The target is the SirA protein from Pasteurellaceae.

Target sequence: MQYRLDLTGYICPLPLLMARQVLDKLEKGAILTLFLNHTSAVTDFVSLCEQQGYQLISTENSADKFILTIKK

Starting nanobody, numbered sequentially along the chain: QVQLQESGGGLVQAGGSLRLSCAASGTLNSLSFMGWYRQAPGKEREFVAAIDWDGRTVYADSVKGRFTISRDNAKNTVYLQMNSLKPEDTAVYYCAVFEPNVELFRVRDYWGQGTQVTVSS

Every structure and outcome described here is computed, and none rests on a binding measurement.

The first step introduces Ser30Ile in the binder's CDR1, and the predicted affinity for the target holds steady. Serine hydrogen-bonds to the target's Gln21 through its backbone, so isoleucine can keep that bond while adding packing against target Lys25. Elsewhere, binder Arg56 loses contact with target Leu17. The exchange brings no clear gain, and the starting design remains the incumbent, the best design so far.

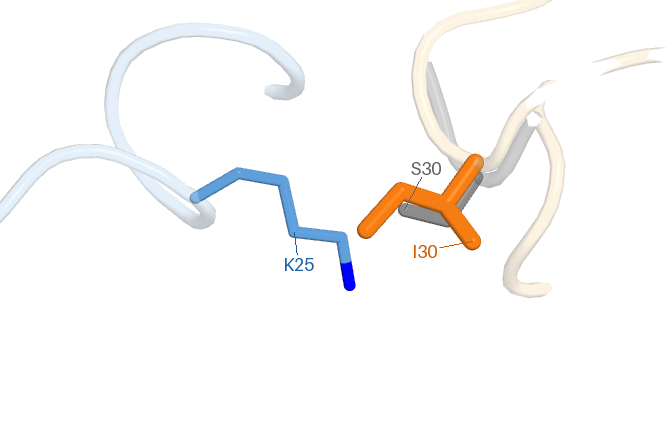
Ser30Ile near target Lys25, with the old side chain in gray, the new one in orange and target residues in blue. In every panel, a dashed line is a polar contact in that particular model; some don't hold up in repeat predictions, and the text doesn't count them.

With the incumbent as the baseline, Phe105Gly in CDR3 raises predicted affinity. Phenylalanine packs against the target's Arg4, Leu5, Asp6 and Phe35, while its backbone hydrogen-bonds to that of Asp6, on a target strand. Glycine gives up the packing and keeps only the bond. One inference is that the backbone pairing is what matters, and that a bulky ring sits awkwardly beside this partly charged strand. The mutation is carried forward.

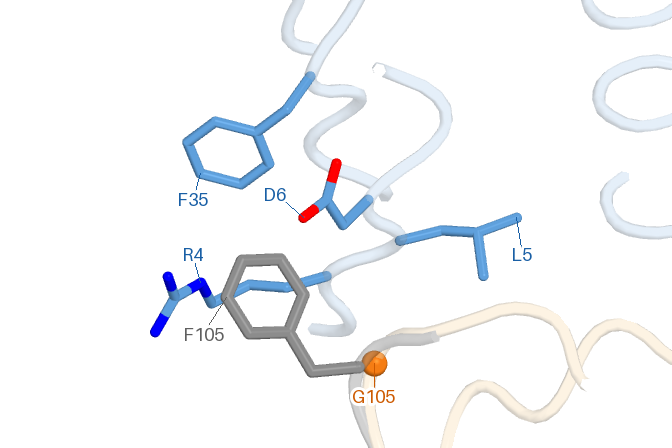
Phe105Gly with target Arg4, Leu5, Asp6 and Phe35.

Checked in silico, Phe33Ile in CDR1 looks like an upgrade. Phenylalanine lies against Leu17, Met18 and Gln21 on the target's helix. Isoleucine keeps the two hydrophobic partners and drops the polar Gln21. A smaller aliphatic side chain may fit this patch more comfortably than an aromatic ring. Ile33 joins Gly105 in the incumbent.

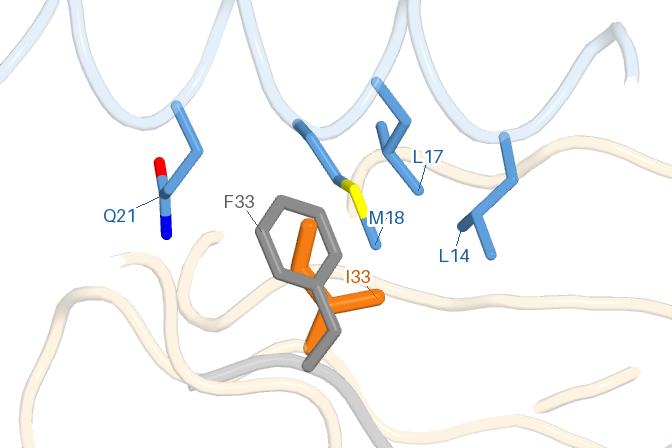
Phe33Ile with target Leu14, Leu17, Met18 and Gln21.

Per the model, Arg56Tyr in CDR2 probably does not alter affinity. Arginine packs against the target's Leu17 and Arg20, which brings two positive charges close together. Tyrosine preserves the packing and removes the like-charge pairing. That relief might seem useful, but the result suggests that the repulsion costs little, or that tyrosine has an offsetting cost. Arg56 stays.

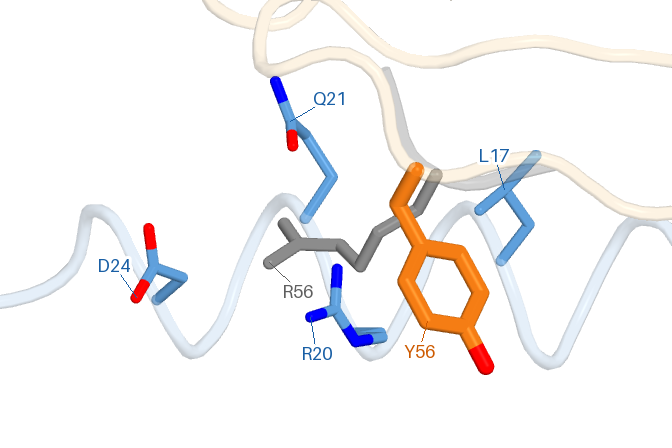
Arg56Tyr with target Leu17, Arg20, Gln21 and Asp24.

With Val107Ile in CDR3, the binder's modelled hold on the target is essentially unchanged. Valine rests on the target's Tyr10 and Met18, and the longer isoleucine also reaches Leu5 and Leu7. Binder Phe47, in the framework, picks up target Leu14 as well. The site evidently has room for another methylene group, but the wider contact brings no clear benefit, and the incumbent keeps valine.

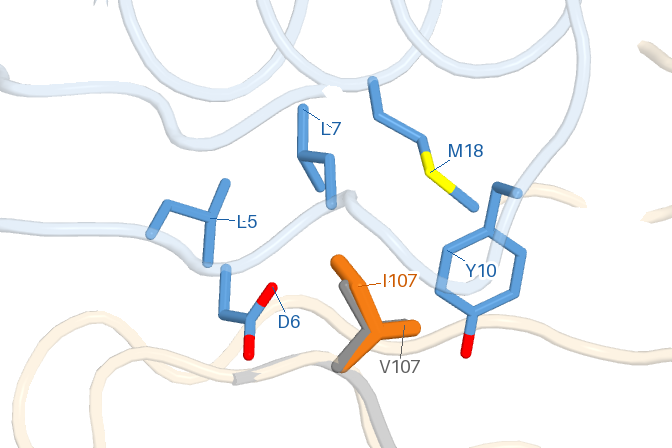
Val107Ile with target Leu5, Asp6, Leu7, Tyr10 and Met18.

When Ser30Gly and Leu31Lys in CDR1 are introduced together with Val58Ile in CDR2, predicted affinity falls. Position 30 loses its backbone bond to target Gln21 and has no stable contact left. Leu31 packs against the target's Gln21, Val22 and Lys25, whereas lysine makes only a backbone bond to Gln21. Ile58 adds target Leu14 to valine's partners, Pro13 and Leu17.

Elsewhere in the binder, Trp53 gains a backbone bond to target Gln21 and Asp109 a hydrogen bond to target Tyr10, while Asp52 stops packing against Gln21. The lost CDR1 packing is a plausible cause of the decline, although the mutations cannot be judged separately. None is kept.

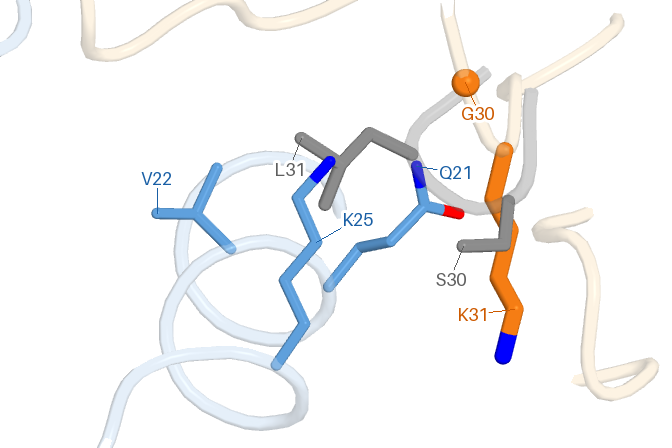
Leu31Lys and Ser30Gly with target Gln21, Val22 and Lys25.

Relative to the incumbent, Gly105Leu lowers predicted affinity. Leucine retains glycine's backbone bond to target Asp6 and adds packing against target Arg4, so no lost contact accounts for the result. Taken with the earlier phenylalanine, it suggests that a large hydrophobic side chain is a poor match here, even when it touches more of the target. Gly105 stays.

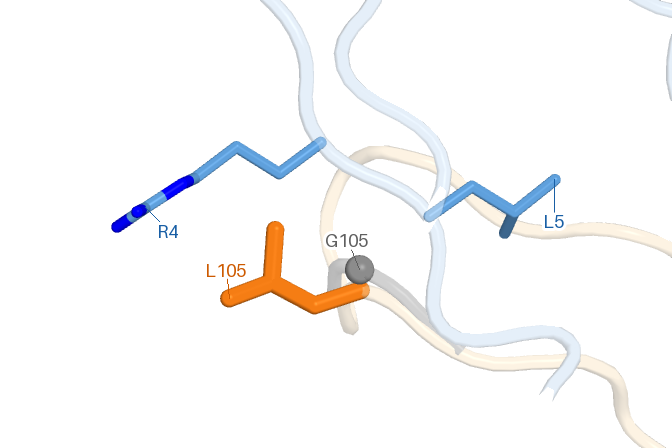
Gly105Leu with target Arg4 and Leu5.

In silico, Ile51Met in CDR2 looks like a wash. Isoleucine only grazes the target's Leu17, and the more flexible methionine does the same. Swapping one hydrophobic residue for another at the fringe of the interface apparently changes little, and the incumbent stands.

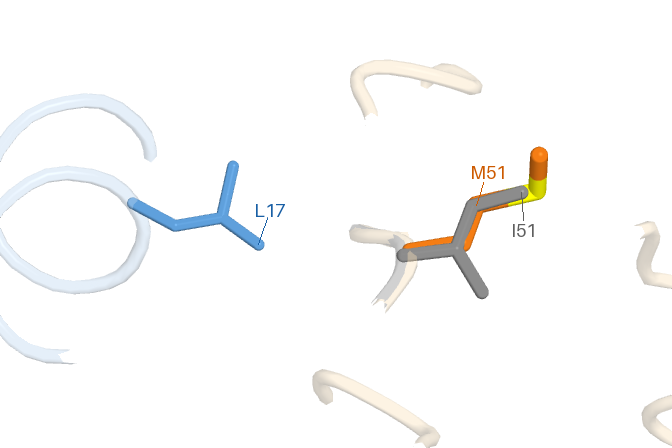
Ile51Met with target Leu17.

According to the model, Gly105Ala probably leaves affinity where it is. Like leucine, alanine keeps the backbone bond to target Asp6 and adds contact with target Arg4, but it does so with only a methyl group. The comparison suggests that leucine's difficulty lies in its hydrophobic bulk, and that glycine's special flexibility is not required. The incumbent retains glycine.

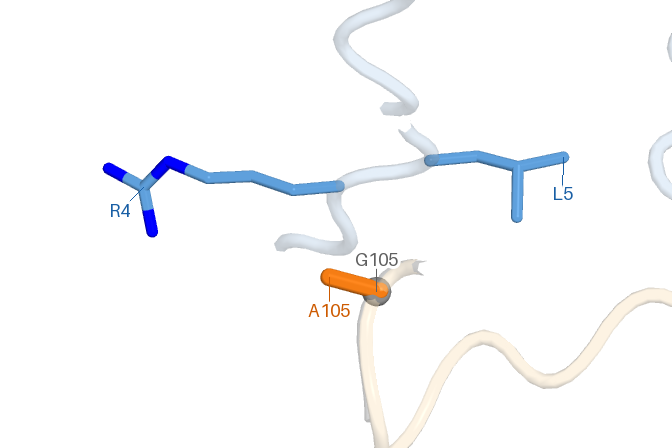
Gly105Ala with target Arg4 and Leu5.

With Asp52His in CDR2 plus Val102Ile and Gly105Arg in CDR3, the predicted hold on the target loosens sharply. In the incumbent, Asp52 packs against the target's Leu17 and Gln21, Val102 rests on target Tyr3, and Gly105 pairs with target Asp6. The variant has no reliably modelled binding position, so its contacts cannot be read. Arginine at 105 might be repelled by target Arg4, and histidine might crowd the helix, but both ideas are conjecture. The whole set is discarded.

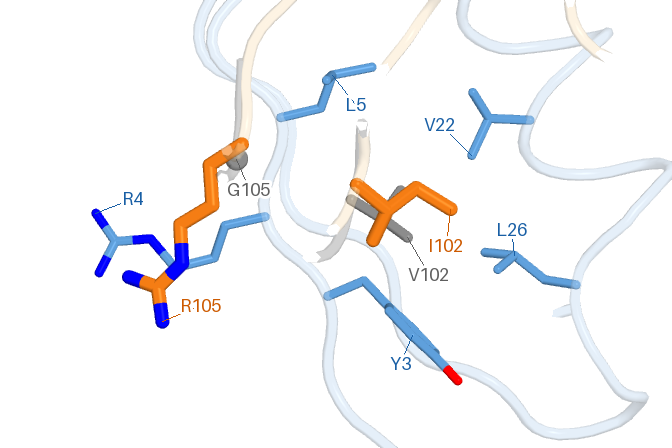
Val102Ile and Gly105Arg with target Tyr3, Arg4, Leu5, Val22 and Leu26.

With Val102Ile introduced alone, computed affinity holds steady. Isoleucine keeps valine's contact with target Tyr3 and extends to target Val22. Since this mutation is tolerated by itself, the previous decline more likely comes from Asp52His, Gly105Arg or the combination. The incumbent keeps Val102.

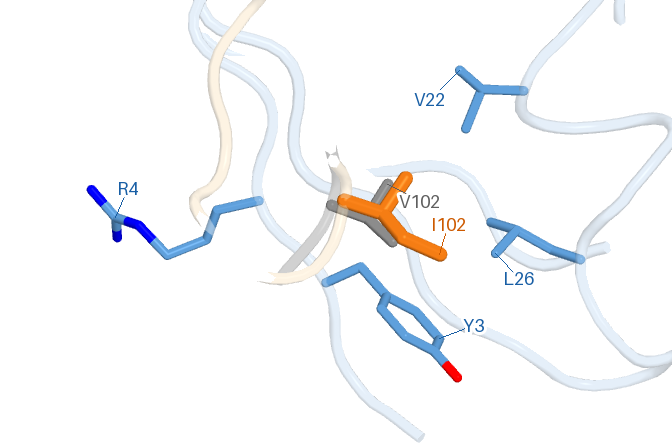
Val102Ile with target Tyr3, Arg4, Val22 and Leu26.

Against the incumbent, the combination of Asp52Arg, Asn101Tyr and Val107Thr greatly lowers predicted affinity. Beforehand, Asp52 lies against the target's Leu17 and Gln21, Asn101 in CDR3 hardly reaches target Leu5, and Val107 packs against target Tyr10 and Met18. Afterward, the model finds no dependable arrangement for the complex. Arginine brings a long, positive side chain near target Arg20, and threonine puts a hydroxyl into a largely hydrophobic site. Either could be costly, but neither is isolated. This is also the second sharp decline to include a replacement of Asp52, which casts suspicion on changes there. Nothing is carried forward.

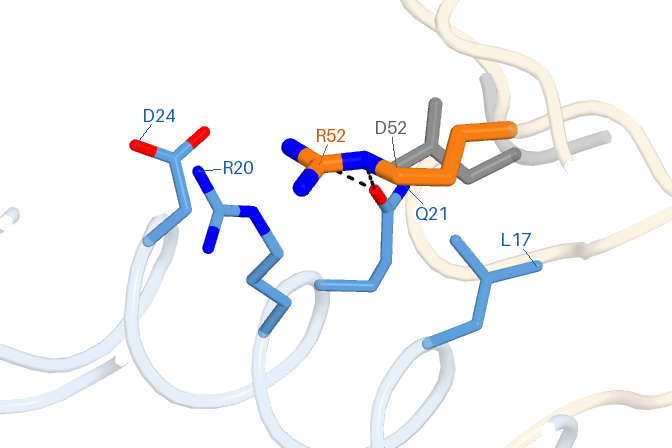
Asp52Arg with target Leu17, Arg20, Gln21 and Asp24.

Checked in silico, Leu31Trp together with Gly105Glu and Arg106Lys looks like an upgrade. Tryptophan keeps leucine's packing against the target's Val22 and Lys25 but gives up Gln21. Glutamate preserves the backbone bond to target Asp6, packs against target Arg4 and forms a salt bridge with it. Lys106, like the arginine before it, only brushes target Leu5 and Asp6, and binder Asp109 gains a hydrogen bond to target Tyr10.

The salt bridge offers an appealing explanation, since a long side chain at 105 may be worthwhile when its charge complements Arg4. The broad tryptophan ring could also help by covering Val22 and the aliphatic stem of Lys25. Credit belongs to the set, however, and all three mutations enter the incumbent.

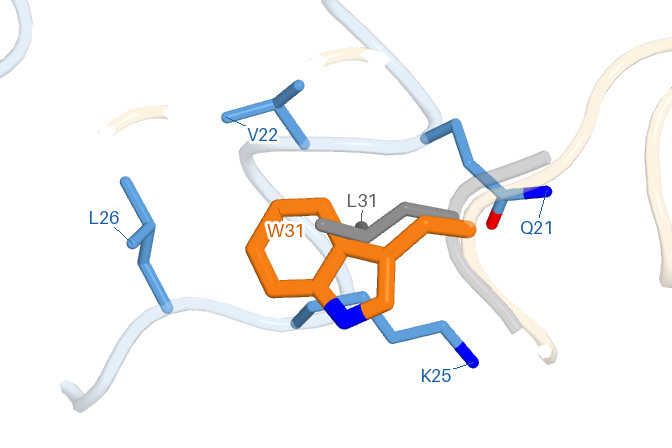
Leu31Trp with target Gln21, Val22, Lys25 and Leu26.

Per the model, combining Val102Leu, Glu105Thr and Val107Ala in CDR3 probably lowers affinity. Leu102 adds the target's Leu5 and Val22 to the existing Tyr3 contact. Thr105 still touches target Arg4 and pairs with Asp6, but cannot form the salt bridge. Ala107 stays against target Tyr10 and Met18 and gains a backbone bond to Tyr10. Elsewhere, binder Pro100 and Asp109 gain packing against target Met18 and Tyr10 respectively, while binder Asp52 loses target Leu17.

The missing salt bridge and the smaller side chain at 107 may outweigh the added contacts, though this step cannot separate their effects. The incumbent stands.

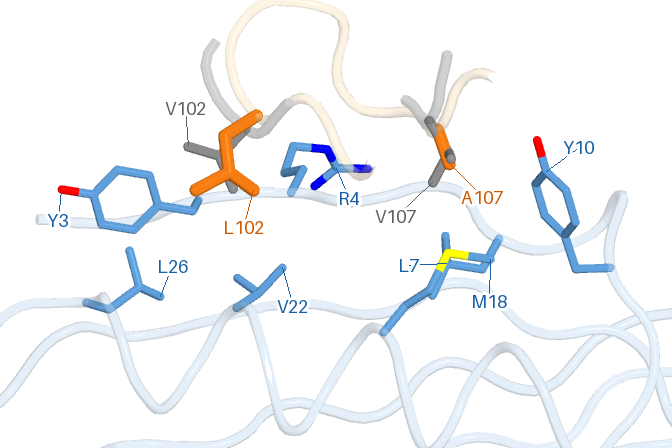
Val107Ala and Val102Leu with target Tyr3, Arg4, Leu7, Tyr10, Met18, Val22 and Leu26.

With Arg56Gln, the binder's predicted hold is about the same. In the current incumbent, arginine packs against the like-charged target Arg20, hydrogen-bonds to target Gln21 and forms a salt bridge with target Asp24. Glutamine replaces all of this with a hydrogen bond to Arg20. Attraction and repulsion may be lost in roughly equal measure. Together with the tyrosine result, this suggests a tolerant position, and Arg56 remains.

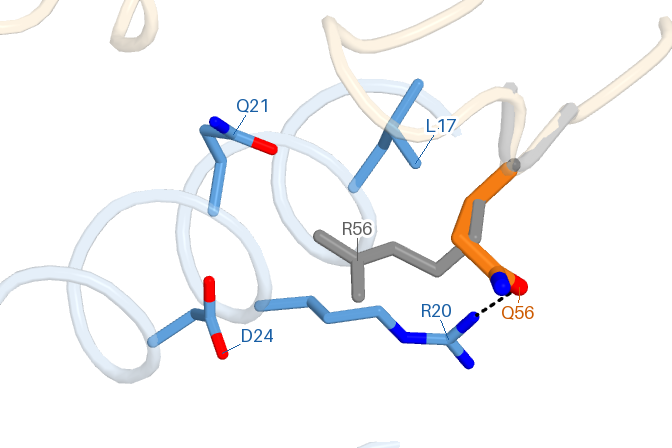
Arg56Gln with target Leu17, Arg20, Gln21 and Asp24.

With Val102Ala introduced, predicted affinity falls steeply. Valine and alanine both touch target Tyr3, so the contacts do not explain the size of the drop. Because isoleucine is tolerated here, one inference is that the position needs more hydrophobic volume than alanine offers, either to fill space against the target or to support the shape of CDR3. Valine is retained.

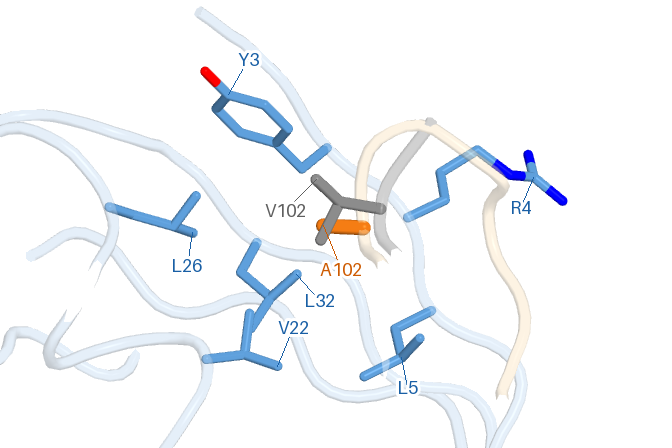
Val102Ala with target Tyr3, Arg4, Leu5, Val22 and Leu26, with Leu32 also drawn.

The best design overall carries Leu31Trp, Phe33Ile, Phe105Glu and Arg106Lys relative to the start. It is predicted to bind far better than the starting nanobody, and its interface is modelled with confidence.

Final sequence: QVQLQESGGGLVQAGGSLRLSCAASGTLNSWSIMGWYRQAPGKEREFVAAIDWDGRTVYADSVKGRFTISRDNAKNTVYLQMNSLKPEDTAVYYCAVFEPNVELEKVRDYWGQGTQVTVSS

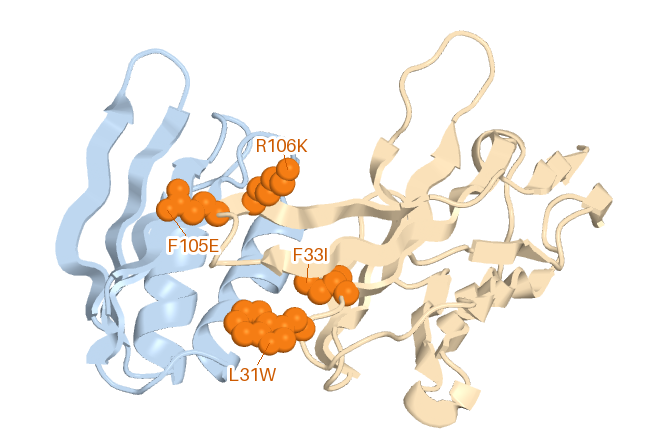
The final complex, with the target in pale blue, the binder in pale orange and the side chains that differ from the start as orange spheres.

The predictions favor a binder that covers the hydrophobic face of the target's helix and its neighboring loop. Binder Ile33, which does better than phenylalanine, meets Leu17 and Met18. Binder Phe47, Val58, Phe98 and Val107 between them cover Tyr10, Pro13, Leu14, Leu17 and Met18. Farther along, binder Trp31 lies against Val22 and Lys25, with Pro100 also on Val22. Polar support comes from the Ser30 backbone at target Gln21 and from Asp109 at target Tyr10.

Along the target's strand, the models favor valine or isoleucine at binder position 102, against Tyr3, and a backbone bond from position 105 to Asp6. Glycine and alanine both suit 105, and the best design uses glutamate there to pair with Arg4. Positions 51 and 56 tolerate the replacements tried.

The predictions argue against alanine at 102 and against phenylalanine or leucine at 105. With less certainty, because the evidence comes from combined mutations, they discourage replacing Asp52 with histidine or arginine, placing a positive charge at 31 or 105, and making 107 smaller or more polar. Extra contact alone is a poor guide on this target, where the favored side chains appear to be those whose size and charge match their site.